Designing a nanobody against a LysR substrate-binding domain

Our target is a LysR substrate-binding domain-containing protein from Alphaproteobacteria.

Target sequence: MITLTEEGERLLGHARLILEDIALAEADLAKRRDAPEGLVRVGVTTALGLFISRTLLGELYERYPLLQVELLMSDWHGSMIEEGLDAAFRIGHVAEDHLIQRRICDITRVLVAAPSYLAERGPAARAEDLSGHELIGYGYDRDPVTWSVDGLTVRVEGRFKSNSSALAHQAALAGLGIGLLPAFQVHDDLSHGRLSPVLPASTIAPLHLSIVYRPGRRLPPRTRMFIEFSKEKLELLVGA

Starting nanobody, numbered sequentially along the chain: EVQLVESGGGLVQAGGSLRLSCVASGINVKLSPLAWYRQPPGNERDWVATIEGDDINYADSVKGRFTVSRDNAKNTLYLQMNSLEPEDTATYYCWDILRTIWGQGTLVTVSS

A model of the two together, with the target as the first chain:
Amino acid sequence: MITLTEEGERLLGHARLILEDIALAEADLAKRRDAPEGLVRVGVTTALGLFISRTLLGELYERYPLLQVELLMSDWHGSMIEEGLDAAFRIGHVAEDHLIQRRICDITRVLVAAPSYLAERGPAARAEDLSGHELIGYGYDRDPVTWSVDGLTVRVEGRFKSNSSALAHQAALAGLGIGLLPAFQVHDDLSHGRLSPVLPASTIAPLHLSIVYRPGRRLPPRTRMFIEFSKEKLELLVGA
Amino acid sequence: EVQLVESGGGLVQAGGSLRLSCVASGINVKLSPLAWYRQPPGNERDWVATIEGDDINYADSVKGRFTVSRDNAKNTLYLQMNSLEPEDTATYYCWDILRTIWGQGTLVTVSS
């Protein structure tokens, strides 16, 4: 059994790009690009990947039956080349200014808590009340997490913090406090009463959803169609 | 832009019935997860019912008395409320869950 070193993974990533460019050049010379086909490898967060798999892929395959899709949890410590990604979804700030960024839509966020938590701790009637609650943090750094709710900066203090919105979501379901989570991620729990909205009339800035890919390359038809389909459908389903 | 406009609220006697409407623009009610919530005077908004596609879910307190339906041609969501009780007194809101957009609300008052 053969496994690759980290350096070997990087070389493999570069080799895949070179072979893809050759294939595109051959296709261009043949002037035959009828329907998009082949594999598209796309980086996602777990929460967005679950949403896309449940809501978009069926229609994608009906429209483009020759496409194949791999959704991979993106590791920001690795490069798109090393991971072999054709594109990646990003929610929030895109730090890689060397990538092409296409805006997809805005993602709304909602403050949520389990009904059991609210029954025990009482409701929040105003943003100022949040400081008296357990707040579920989501962030990568050791820096304090803050929320802006109705223009008030709220320090997110509580017993639980994670670098995964999926884990923050589970903490909210378990009644550990109030979380601020994307609406697409929690909509099913809101629809079934497993979570309740907190301060539902408050103003909370949305996050930007983008898709990113490498500059200086002609996108294969399969990748272009995936991006265009995703933009169309995500704007329709979740765009604000 | 997305807008939700509720109507049909009013004063009704206990045991009576009322139908609320939520007219949507900028979304397709057939495709969007939509919910009814209610806010009793002085309280938080409580979940009443949700419709997503053909799936309809109700809070236990309203099962058997309230029915959600929609008219796709009019892009309108309905809440049929039967056997109303004074505890049903609230402002009723329509909510687009994924976009977090609320309507203005329509007041229902159930007198004893």

Every structure and binding effect here is a model prediction, so experiments might tell a different story.

1. We begin with Ile97Arg, which should bind far less tightly than the starting design. Ile97, in the binder's CDR3, rests against the target's His187, Leu190 and Ser191. With arginine, no reliable binding arrangement emerges, perhaps because a long, charged side chain cannot settle there. We keep isoleucine.

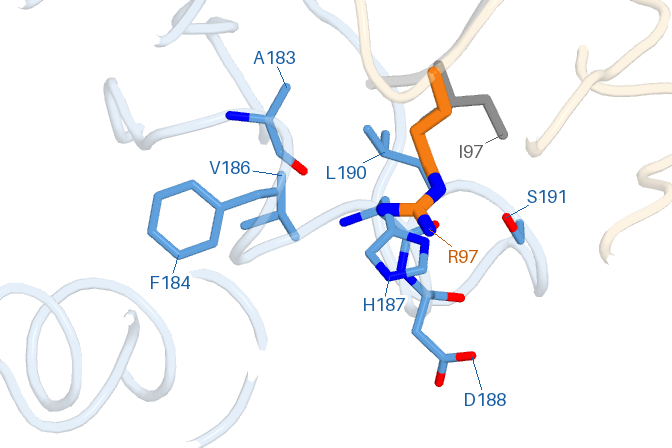
Ile97Arg overlaid on the earlier pose near target His187, Leu190 and Ser191, with the old side chain gray, the new one orange and target residues blue. Here and below, any dashes link polar atoms that lie close in one sampled model; a bond that most other predictions lack is treated as absent in the text.

2. Next door, Leu98Tyr is predicted to enhance affinity. Leucine touches the target's Phe184 and His187 and makes a backbone hydrogen bond to Thr108. Tyrosine retains these and also reaches Phe51 and Val238, while binder Trp95 picks up target Val110. The ring seems to fill this largely hydrophobic pocket better, and this becomes the best design so far.

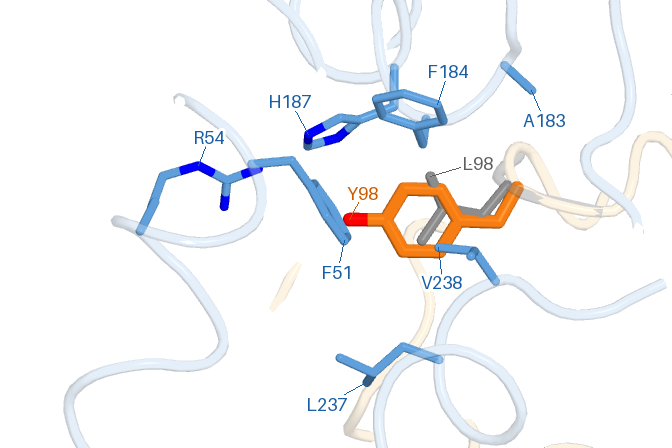
Leu98Tyr among target Phe51, Phe184, His187 and Val238.

3. Leu34Ile, in CDR1, boosts predicted affinity. Neither side chain makes lasting contact with the target, so the contacts offer no explanation. We carry the swap forward.

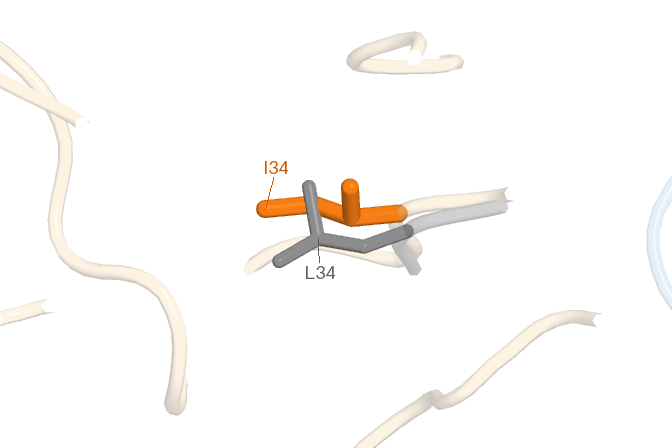
Leu34Ile, with no target residue near enough to draw.

4. Here's my read on Ile97Thr: probably a large loss in predicted affinity. Threonine trades isoleucine's packing against target His187 and Leu190 for a hydrogen bond to His187. Binder Tyr37 and Trp47 gain hydrogen bonds to the target's backbone, but Trp95 loses Val110. Apparently these polar contacts cannot replace the nonpolar fit, so isoleucine stays.

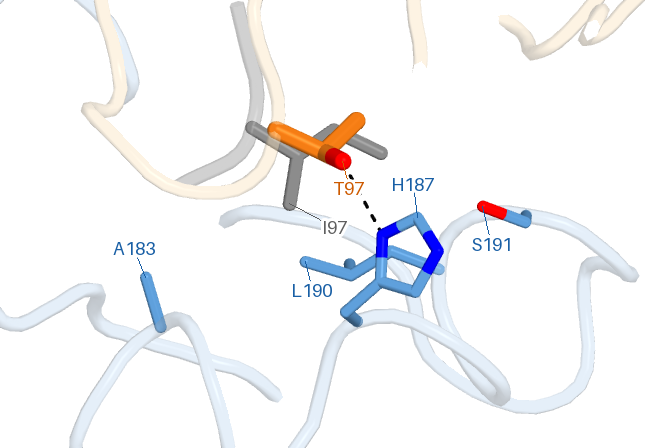
Ile97Thr beside target His187, Leu190 and Ser191.

5. Together, Ser32Ile, Gly53Lys and Tyr98Phe are predicted to leave the nanobody better able to bind. In CDR1, Ile32 meets target Leu237, where serine had no steady partner. Phe98 keeps tyrosine's contacts except Leu237, and position 53, in CDR2, stays off the target. Binder Tyr37, Trp47 and Thr50 gain hydrogen bonds to the backbone of target Leu190 or Ser191, while Glu52 loses one to His187. We can't credit any single swap, and all three enter the best design so far.

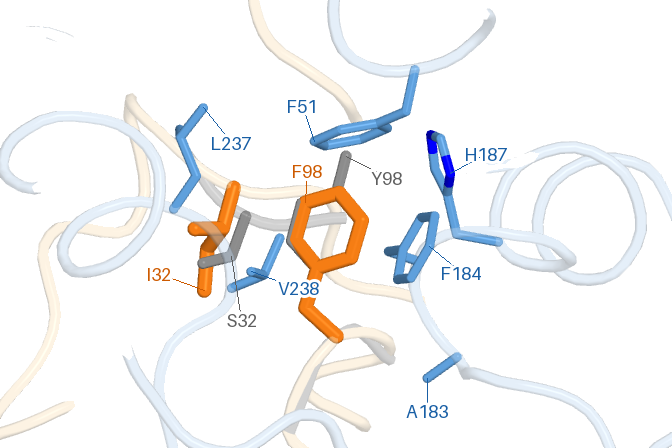
Tyr98Phe and Ser32Ile near target Phe51, Phe184, His187 and Leu237.

6. Combining Leu31Phe, Ile32Met and Phe98Pro is likely a major setback for modelled binding. The two CDR1 positions let go of target Leu236 and Leu237, and proline retains only His187 of phenylalanine's partners. Binder Arg99 also loses its hydrogen bonds to the backbones of those leucines. Any of the swaps could contribute, and we keep none.

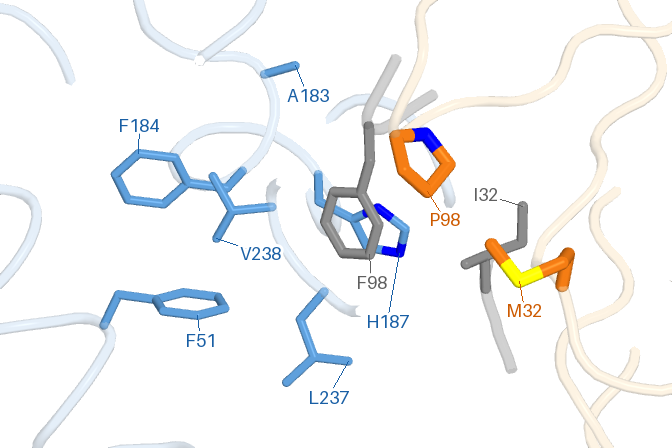
Phe98Pro and Ile32Met near target Phe184, His187 and Leu237.

7. Phe98Pro alone should bind far less tightly than the best design so far. The backbone hydrogen bond to target Thr108 survives, but packing against Phe51, Phe184, His187 and Val238 disappears. Proline presumably leaves the pocket empty and may distort the loop. It suffices for a large predicted loss, so Phe98 stays.

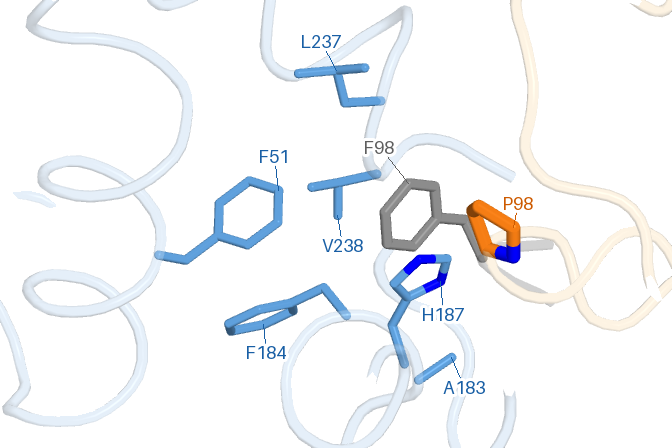
Phe98Pro facing target Phe51, Phe184, His187 and Val238.

8. Leu31Tyr, Glu52Leu and Thr100Ile together are predicted to reduce affinity sharply. Tyr31 gives up target Leu236 and only grazes Leu237. Leu52 removes a negative charge near target Asp188 but finds no partner. Ile100 shifts from target Thr108 to Val110 and Ala183, while binder Trp95 loses Val110. Relieving a repulsion sounds attractive, but we can't separate its effect here. We drop all three.

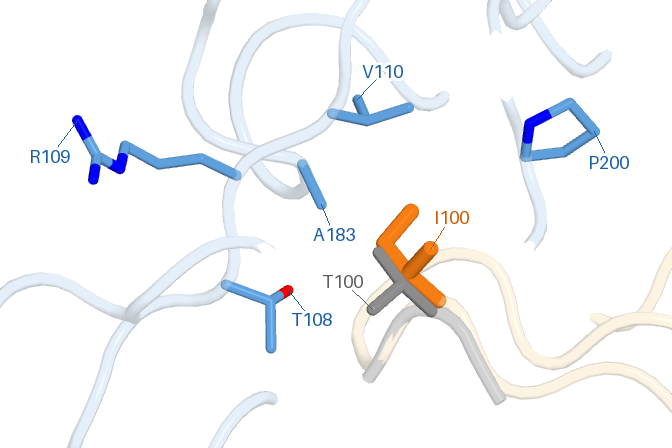
Thr100Ile near target Thr108, Val110 and Ala183.

9. The combination of Leu31Thr, Ile97Leu and Phe98Tyr severely compromises predicted affinity. Leu97 and Tyr98 keep their predecessors' partners, and binder Glu52 regains its hydrogen bond to target His187. Thr31, however, loses target Leu236 and hardly reaches Leu237. That makes position 31 a suspect, though leucine's different branching at 97 could also matter. None is retained.

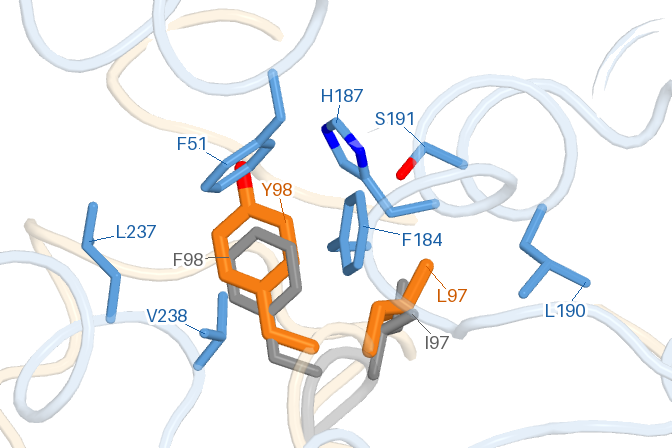
Phe98Tyr and Ile97Leu near target Phe184, His187, Leu190 and Ser191.

10. My read on Phe98Tyr by itself: probably no real difference in predicted affinity. Both rings touch the same target residues, suggesting that the ring matters and the hydroxyl adds little. This points to the swaps at 31 or 97 for the previous loss, and to those at 32 or 53 for design 5's gain. We stay with phenylalanine.

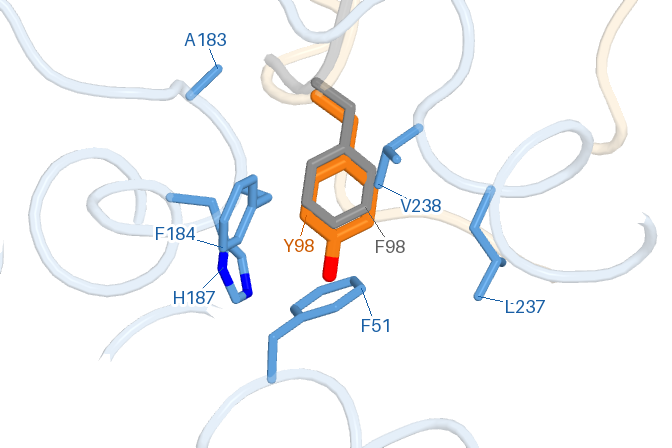
Phe98Tyr among target Phe51, Phe184, His187 and Val238.

11. Thr100Gln, in CDR3, is expected to leave the nanobody about as able to bind. The longer glutamine keeps threonine's contact with target Thr108 and adds Val110 and Ala183. Touching more residues apparently brings no net benefit here, so threonine remains.

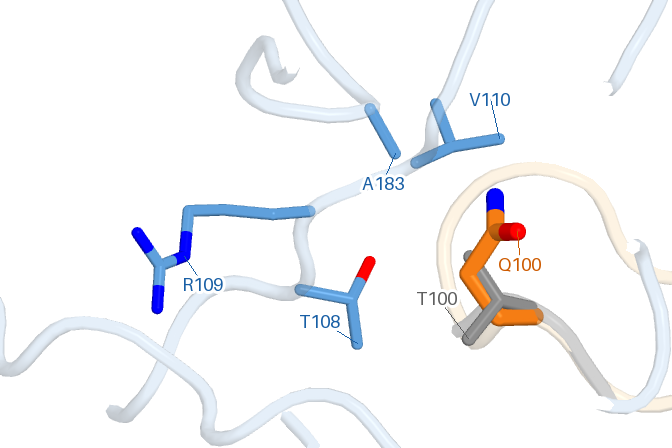
Thr100Gln beside target Thr108, Val110 and Ala183.

12. Trp95Tyr is likely a setback for computed affinity. Tryptophan, at the base of CDR3, spans target Val110, Leu190 and Pro197, whereas tyrosine merely brushes Val110. Binder Pro33, Tyr37 and Thr100 lose contacts too. A single ring seems too small to bridge this patch, and we keep tryptophan.

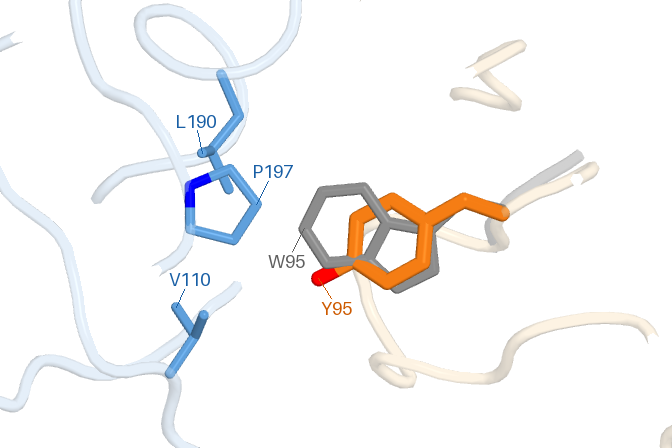
Trp95Tyr near target Val110, Leu190 and Pro197.

13. The Ile32Phe variant should bind much less tightly than the best design so far. Phenylalanine keeps isoleucine's contact with target Leu237 and adds Leu236. But binder Leu31 loses Leu236, Pro33 loses His187, and Arg99 loses its hydrogen bond to Leu237. The bulky ring may push its neighbors out of place, so Ile32 stays.

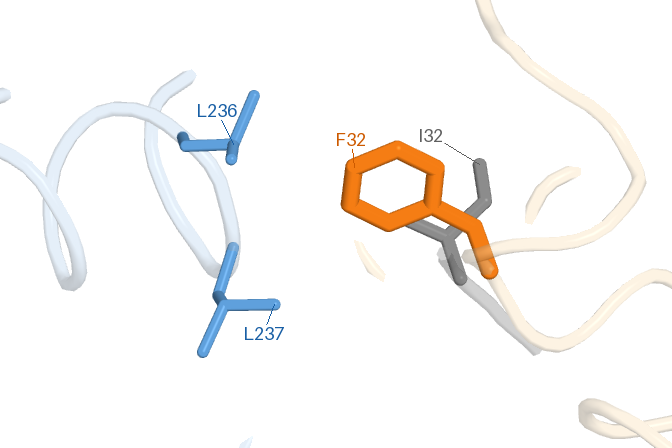
Ile32Phe against target Leu236 and Leu237.

14. Thr50His, in CDR2, is predicted to reduce affinity greatly. Threonine sits against target Ser191 and hydrogen-bonds to its backbone. Histidine still touches that serine and bonds to it, though no longer to the backbone. Meanwhile binder Trp95 loses Val110, Ile97 loses Leu190 and Thr100 loses Thr108, suggesting that the larger side chain unseats CDR3. We keep threonine.

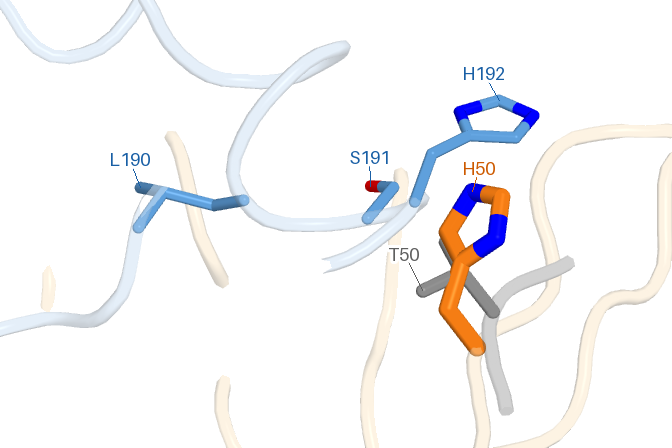
Thr50His beside target Leu190, Ser191 and His192.

The best overall is design 5, predicted to bind far better than the start, with a confidently modelled interface. It carries Ser32Ile, Leu34Ile, Gly53Lys and Leu98Phe.

Final sequence: EVQLVESGGGLVQAGGSLRLSCVASGINVKLIPIAWYRQPPGNERDWVATIEKDDINYADSVKGRFTVSRDNAKNTLYLQMNSLEPEDTATYYCWDIFRTIWGQGTLVTVSS

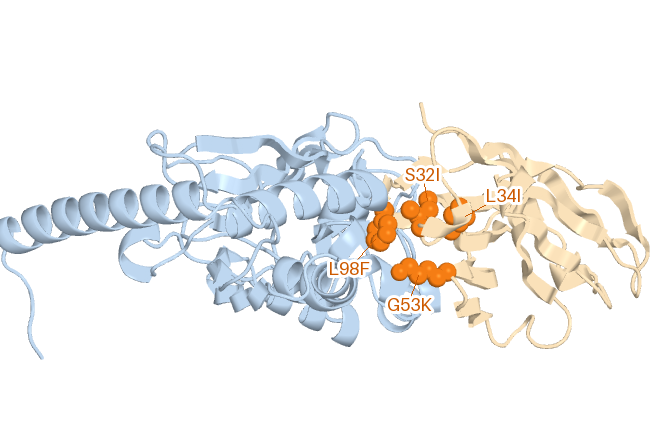
The final complex, with the target pale blue, the binder pale orange and side chains that differ from the start as orange spheres.

So what does this target want? The predictions favor a closely fitted, mostly hydrophobic CDR3: tryptophan at 95 across target Val110, Leu190 and Pro197, isoleucine at 97 against His187 and Leu190, and phenylalanine or tyrosine at 98 in the pocket around Phe51 and Phe184. Binder position 100 accepts threonine or glutamine.

Around that core, they favor a compact threonine at binder position 50 against target Ser191, and aliphatic Leu31 and Ile32 against target Leu236 and Leu237, although position 31 is never changed alone. Isoleucine at 34 helps for unexplained reasons. The binder's Arg99 and framework Tyr37, Trp47 and Trp102 supply hydrogen bonds to the target's backbone, but their importance is untested.

The predictions argue against arginine or threonine at binder position 97, proline at 98, a smaller ring at 95, and bulky rings at 32 or 50. Above all, they disfavor winning a new contact at the expense of the packing around it.